Side-chain swaps in a minibinder against a bacterial NIPSNAP domain-containing protein

The target is a bacterial NIPSNAP domain-containing protein.

Target sequence: MILEHRTYTFKPGTVDKWMKKYEADGLPVQKRHLNKFVGLYVSELGTLHTTVLMWAYDSLADREARRSAMYADPDWKKFISEVWALDAIQKQEVMIMNPASYSPPL

Starting minibinder sequence: SRRLTLEAIQDAGVYSDELQEVAYKLGSLRRAATERRGPGAGERLVRQVLRRIGDEAAELLDADPREFKRRAEAAMREVLRRQ

Modelled complex:
């Protein structure tokens, strides 16, 4: 399996607003289409105003097919439009990763 | 050929992580300029970046989002360097 690691940097004071929007409207769409939800984590110390969202897939091809299906869902367009309206996210960074052999199974 | 606007980048960003990243960065630049220089400054800064990218690059939103991102980031760096 492969790991998608997505980092979002937020305007101060807006993380909770985005997290509520994601839980209500983003996560349900993604659970319909994507493979394995690993988790959503919020910075407590160090680099603040930051979340890490992780999904796992069988392969790059699996990820591409599933994200294409998600992009075709009208609920995804609605969610993204509403995320834009929050004006909360300042930066998005995406990294696709392979687990080390000694990592817990994805 | 269509005009290059922040709305066009946002609309295409529904289908592209690269274009979402550009749209977020442009939004952040707009906000920072508005806070420093008052109303309208953010919109003028975004227009400067879009002019430097050029309307002909609007075709890349669909055809080559990675190349669009490279050009947009270069334009943002240049505009900010002149600040």
């Amino acid at each position: 399996m492969i790991l998608e690691h997505r980092t979002y940097t937020f305007k101060p004071g807006t993380v909770d607003k985005w997290m509520k929007k994601y839980e209500a409207d983003g996560l349900p769409v993604q659970k319909r289409h994507l493979n394995k939800f690993v988790g959503l984590y919020v910075s407590e110390l160090g680099t603040l105003h930051t979340t890490v969202l992780m999904w796992a897939y069988d392969s790059l091809a699996d990820r591409e097919a599933r994200r294409s299906a998600m992009y075709a869902d009208p609920d995804w367009k609605k969610f993204i439009s509403e995320v834009w309206a929050l004006d909360a996210i300042q930066k998005q960074e995406v990294m696709i990763m392979n687990p080390a052999s000694y990592s817990p199974p994805l | 050929s269509r005009r290059l606007t922040l709305e066009a980048i946002q609309d295409a960003g529904v289908y592209s992580d690269e274009l979402q990243e550009v749209a977020y960065k442009l939004g952040s630049l707009r906000r920072a300029a508005t806070e420093r220089r008052g109303p309208g400054a953010g919109e003028r800064l975004v227009r400067q970046v879009l002019r430097r990218i050029g309307d002909e690059a609007a075709e890349l939103l669909d055809a080559d989002p990675r190349e669009f991102k490279r050009r947009a980031e270069a334009a943002m760096r240049e505009v900010l360097r002149r600040q």

All structures and effects on binding described here are computed predictions rather than measurements.

1. Ser28Phe, in the binder's second helix, is expected to enhance affinity over the starting design. Serine lies against target Gln90 and hydrogen-bonds to its backbone. Phenylalanine keeps only the packing, and binder Gln20 also loses a hydrogen bond to target Gln92. The ring may bury enough surface to repay both losses. This variant becomes the reference, the best design so far and the basis for further swaps.

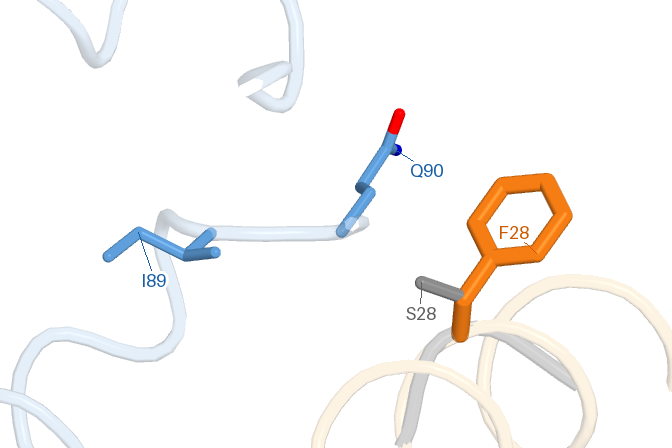
Ser28Phe beside target Ile89 and Gln90, with the old side chain in gray, the new one in orange and target residues in blue. Throughout, dashed lines are the polar contacts of just the one model drawn; the discussion ignores those that don't recur across predictions.

2. For Gln10Met, in the first helix, the predicted effect is positive. Both side chains rest on target Trp84, and the less polar methionine plausibly suits the indole ring better in this setting. The swap is carried forward.

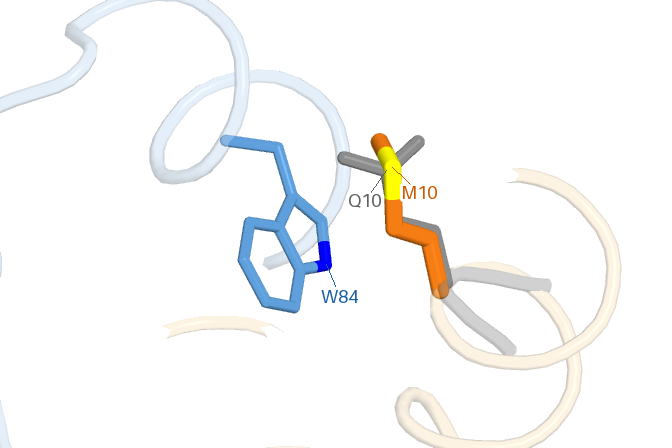
Gln10Met beside target Trp84.

3. Val14Thr, in the first helix, is expected to reduce affinity greatly. Valine contacts target Lys77 and makes a backbone hydrogen bond with target Trp76, whereas the variant cannot be placed reliably on the target. Exchanging a methyl for a hydroxyl may weaken nonpolar packing here, though that hardly explains so large an effect. The reference keeps valine.

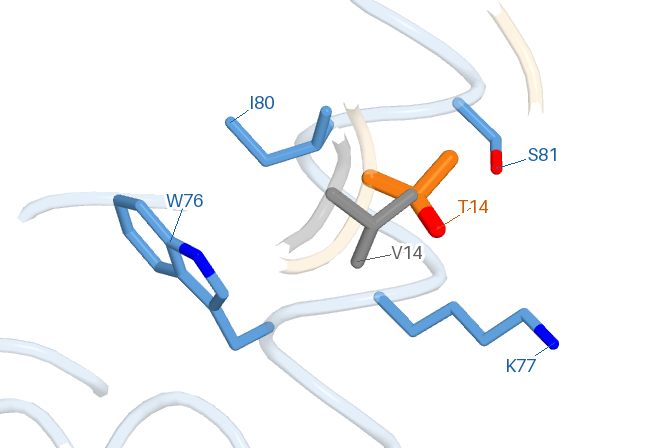
Val14Thr with target Trp76, Lys77, Ile80 and Ser81.

4. Arg31Gln, in the second helix, has a strongly negative predicted effect. Arginine lies against target Lys11 despite their shared positive charge. Glutamine would remove that repulsion, yet no dependable binding mode emerges. The reference's contacts do not explain the loss, and Arg31 stays.

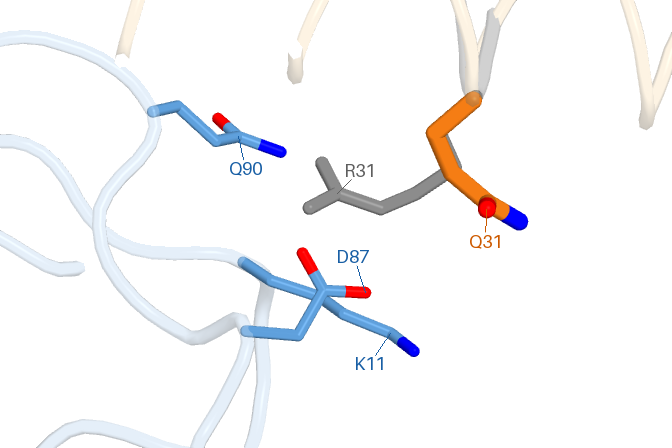
Arg31Gln, overlaid on the reference pose, with target Lys11, Asp87 and Gln90.

5. With Tyr15Trp, in the first helix, affinity is expected to fall sharply. Tyrosine packs against target Tyr71, while the tryptophan variant has an uncertain placement. The larger ring system may not fit the available space, and the swap is dropped.

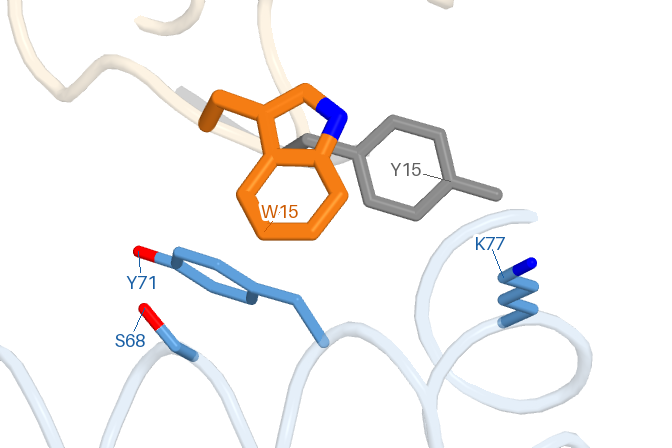
Tyr15Trp with target Ser68, Tyr71 and Lys77.

6. The predicted effect of Tyr15Asp is strongly negative. No credible complex remains to show what replaces the contact with target Tyr71. A carboxylate may be costly to strip of water beside that aromatic ring. The reference is unchanged.

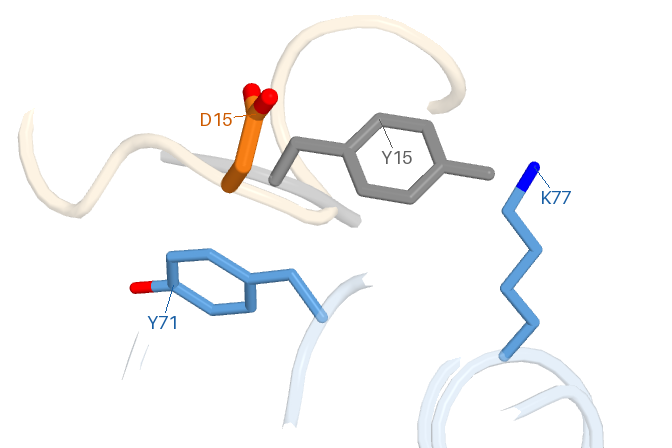
Tyr15Asp with target Tyr71 and Lys77.

7. Tyr15His is expected to reduce affinity, though less severely than tryptophan or aspartate. Histidine preserves the contact with target Tyr71, perhaps because it is neither oversized nor acidic. Why it falls short of tyrosine is not evident from the contacts, and it is not retained.

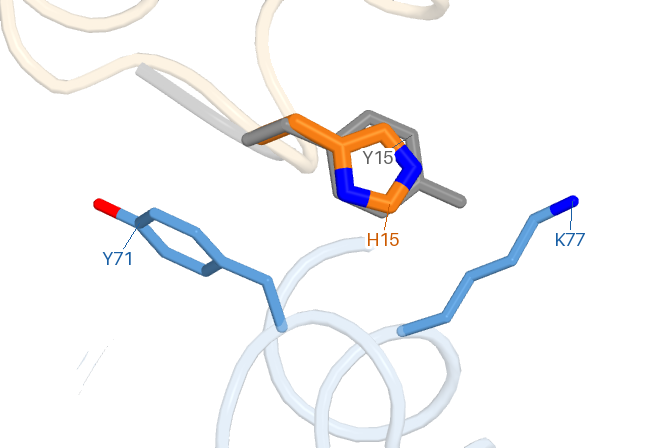
Tyr15His with target Tyr71 and Lys77.

8. Asp17Asn, in the second helix, is expected to reduce affinity substantially. Aspartate forms salt bridges with target Arg6, Arg63 and Arg67 and a hydrogen bond with target Gln92; the neutral amide yields no trustworthy pose. Attraction to the arginine cluster probably outweighs repulsion from nearby target Glu4. Asp17 is kept.

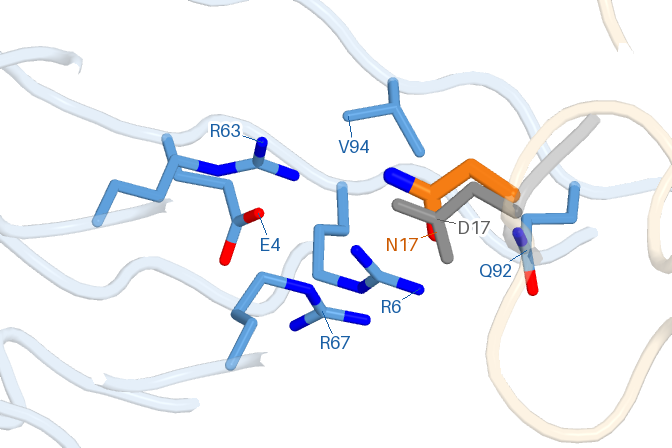
Asp17Asn, overlaid on the reference pose, with target Glu4, Arg6, Arg63, Arg67, Gln92 and Val94.

9. Lys25Glu, in the second helix, has a positive predicted effect. Either residue only grazes target Gln90, so direct contacts do not account for the gain. The charge reversal might improve longer-range electrostatics with the target's basic residues. This variant becomes the reference.

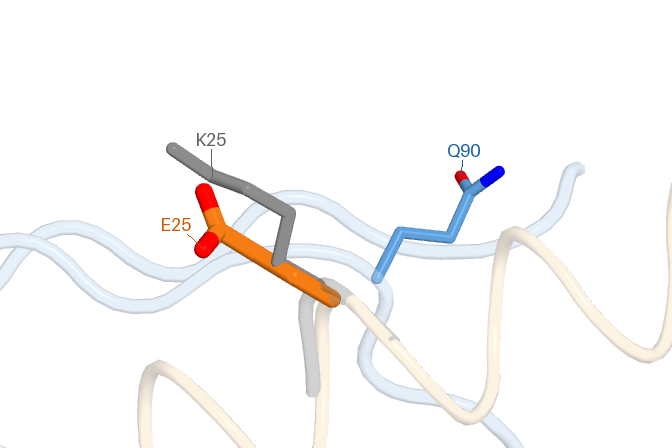
Lys25Glu beside target Gln90.

10. Val14Thr, now made in the presence of Glu25, is expected to reduce affinity. Threonine retains valine's packing against target Lys77 and Ile80, but the backbone hydrogen bond with target Trp76 disappears, which may explain the cost. The penalty is milder than in variant 3, suggesting that it depends on the rest of the binder. The swap is set aside.

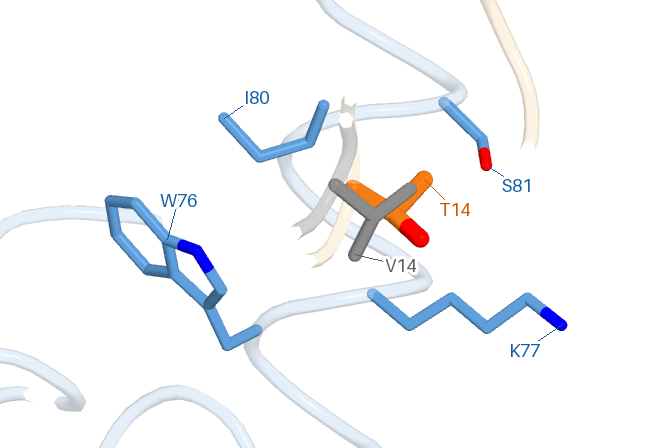
Val14Thr with target Trp76, Lys77, Ile80 and Ser81.

11. Leu6Phe, Asp17Gly and Phe28Ile together have a strongly negative predicted effect. In the reference, Leu6 of the first helix touches target Trp84, Asp17 engages the arginine cluster, and Phe28 covers target Gln90. The variant has no well-defined placement. Losing the Asp17 charge is a plausible cause given variant 8, but the three effects cannot be separated, and all three swaps are discarded.

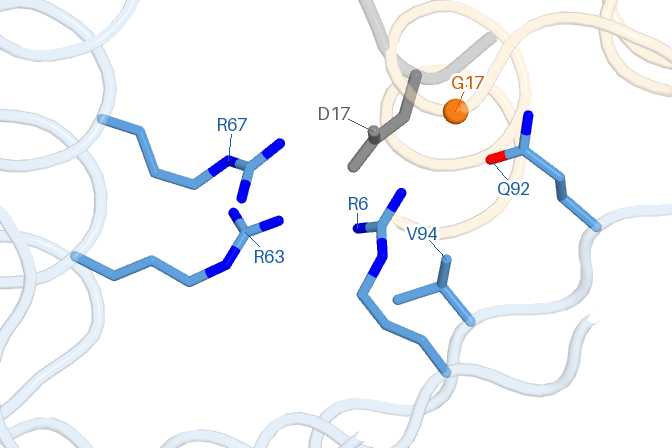
Asp17Gly with target Arg6, Arg63, Arg67, Gln92 and Val94.

12. Glu21Lys, in the second helix, is expected to reduce affinity greatly. Glutamate both lies against target Gln92 and hydrogen-bonds to it, whereas with lysine the complex cannot be modelled with confidence. The lysine side chain cannot accept a hydrogen bond and brings positive charge toward an arginine-rich site, either of which could matter. Glu21 remains.

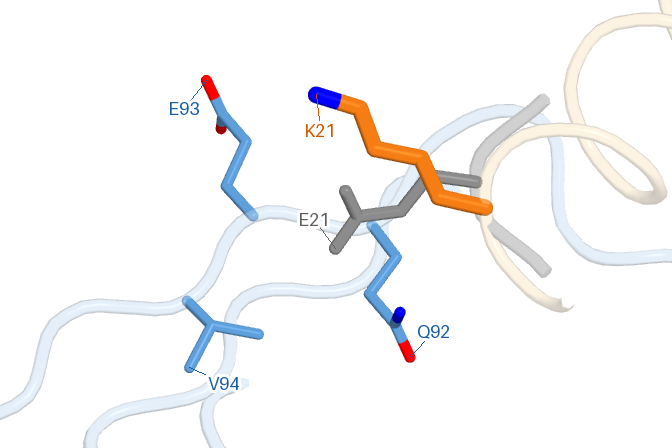
Glu21Lys with target Gln92, Glu93 and Val94.

13. For Met10Glu, Val14Ser and Glu21Ala combined, the predicted effect is strongly negative. Glu10 still meets target Trp84, but sets a charge against the ring. Ser14 only brushes target Tyr71, Trp76, Lys77 and Ile80, losing valine's packing and backbone hydrogen bond. Ala21 scarcely reaches target Gln92, and the hydrogen bond from binder Asp17 to that residue gives way to one involving backbone. Any of these changes could contribute, and the reference stands.

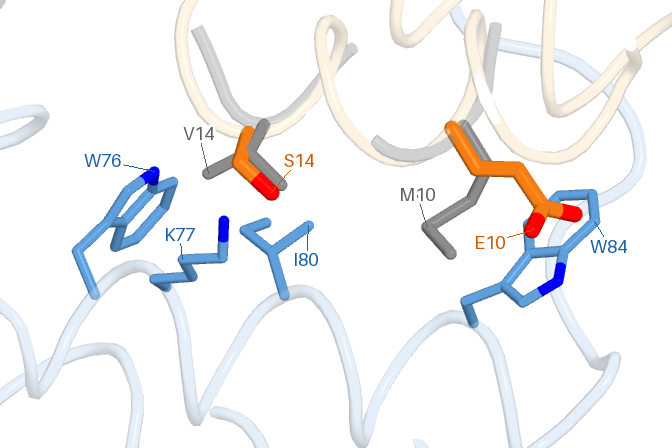
Val14Ser and Met10Glu with target Trp76, Lys77, Ile80 and Trp84.

14. Met10Gln, Val14Thr and Tyr15Ser together are expected to enhance affinity greatly. Each new residue keeps its predecessor's target partners: Gln10 rests on Trp84, Ser15 on Tyr71, and Thr14 on Lys77 and Ile80, with the backbone hydrogen bond to Trp76 intact. These contacts do not explain the gain, and both Gln10 and Thr14 fare worse in earlier single comparisons. A small, neutral residue at position 15 may let the first helix settle differently, but Tyr15Ser is not tested alone. The whole combination enters the reference.

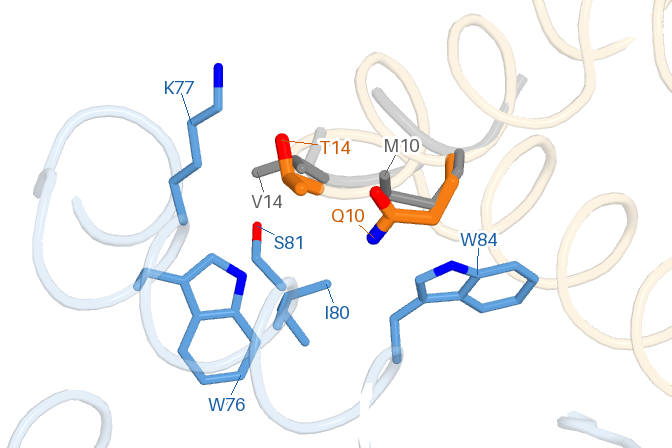
Val14Thr and Met10Gln with target Trp76, Lys77, Ile80, Ser81 and Trp84.

15. Gln10Glu has a strongly negative predicted effect. Position 10 stays against target Trp84, but binder Leu6 loses its contact with that ring. Because the two side chains are nearly the same shape, charge is the likely cause, consistent with variant 13. Glutamine is retained.

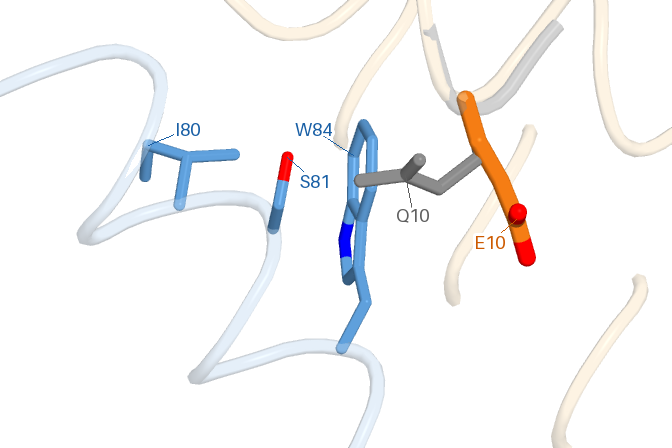
Gln10Glu with target Ile80, Ser81 and Trp84.

16. Glu21Ser is expected to reduce affinity sharply. Serine still hydrogen-bonds to target Gln92 but no longer packs against it. Target Trp84 gains a backbone hydrogen bond with binder Gln10 and contact with binder Gln20, while losing binder Leu6. Binder Asp17 trades its hydrogen bond to Gln92 for one involving backbone, and binder Arg31 loses a salt bridge with target Asp87. The shorter, neutral side chain seems to let the interface shift unfavorably, and the swap is not kept.

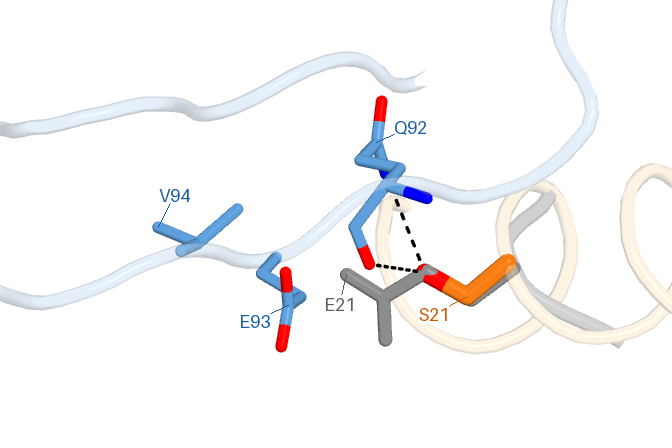
Glu21Ser with target Gln92, Glu93 and Val94.

The best design overall is variant 14, whose predicted affinity is far above that of the start. It carries Val14Thr, Tyr15Ser, Lys25Glu and Ser28Phe, with position 10 restored to glutamine, and its interface is modelled with confidence.

Final minibinder sequence: SRRLTLEAIQDAGTSSDELQEVAYELGFLRRAATERRGPGAGERLVRQVLRRIGDEAAELLDADPREFKRRAEAAMREVLRRQ

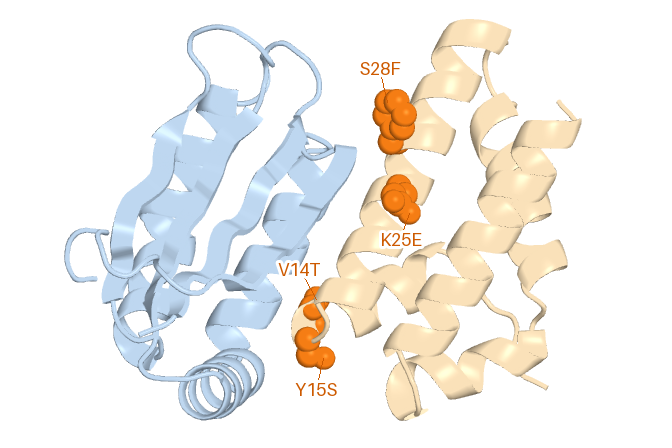
The final complex, with the target in pale blue, the binder in pale orange and side chains that differ from the start as orange spheres.

Against this target, the predictions favor two acidic anchors on the binder's second helix: Asp17 facing target Arg6, Arg63 and Arg67, and Glu21, long enough both to pack against and hydrogen-bond to target Gln92. On the same helix they prefer phenylalanine at 28 over target Gln90, glutamate at the peripheral position 25, and arginine at 31, which pairs with target Asp87 in the final model. That model also surrounds target Trp84 with binder Leu6, Gln10, Ala23 and Tyr24 and joins binder Asp11 to target Lys77, although of these positions only 10 is varied alone.

On the first helix, the predictions favor an uncharged residue at 10 and a branched one at 14 that packs against target Lys77 and Ile80 while preserving the backbone hydrogen bond with target Trp76. Gln10, Thr14 and Ser15 are favored as a set, since threonine alone is unfavorable. The changes to avoid are neutralizing Asp17, shortening Glu21 or reversing its charge, replacing Arg31 with glutamine, putting tryptophan or histidine at 15, and placing an acid against the target's aromatic rings at binder position 10 or 15.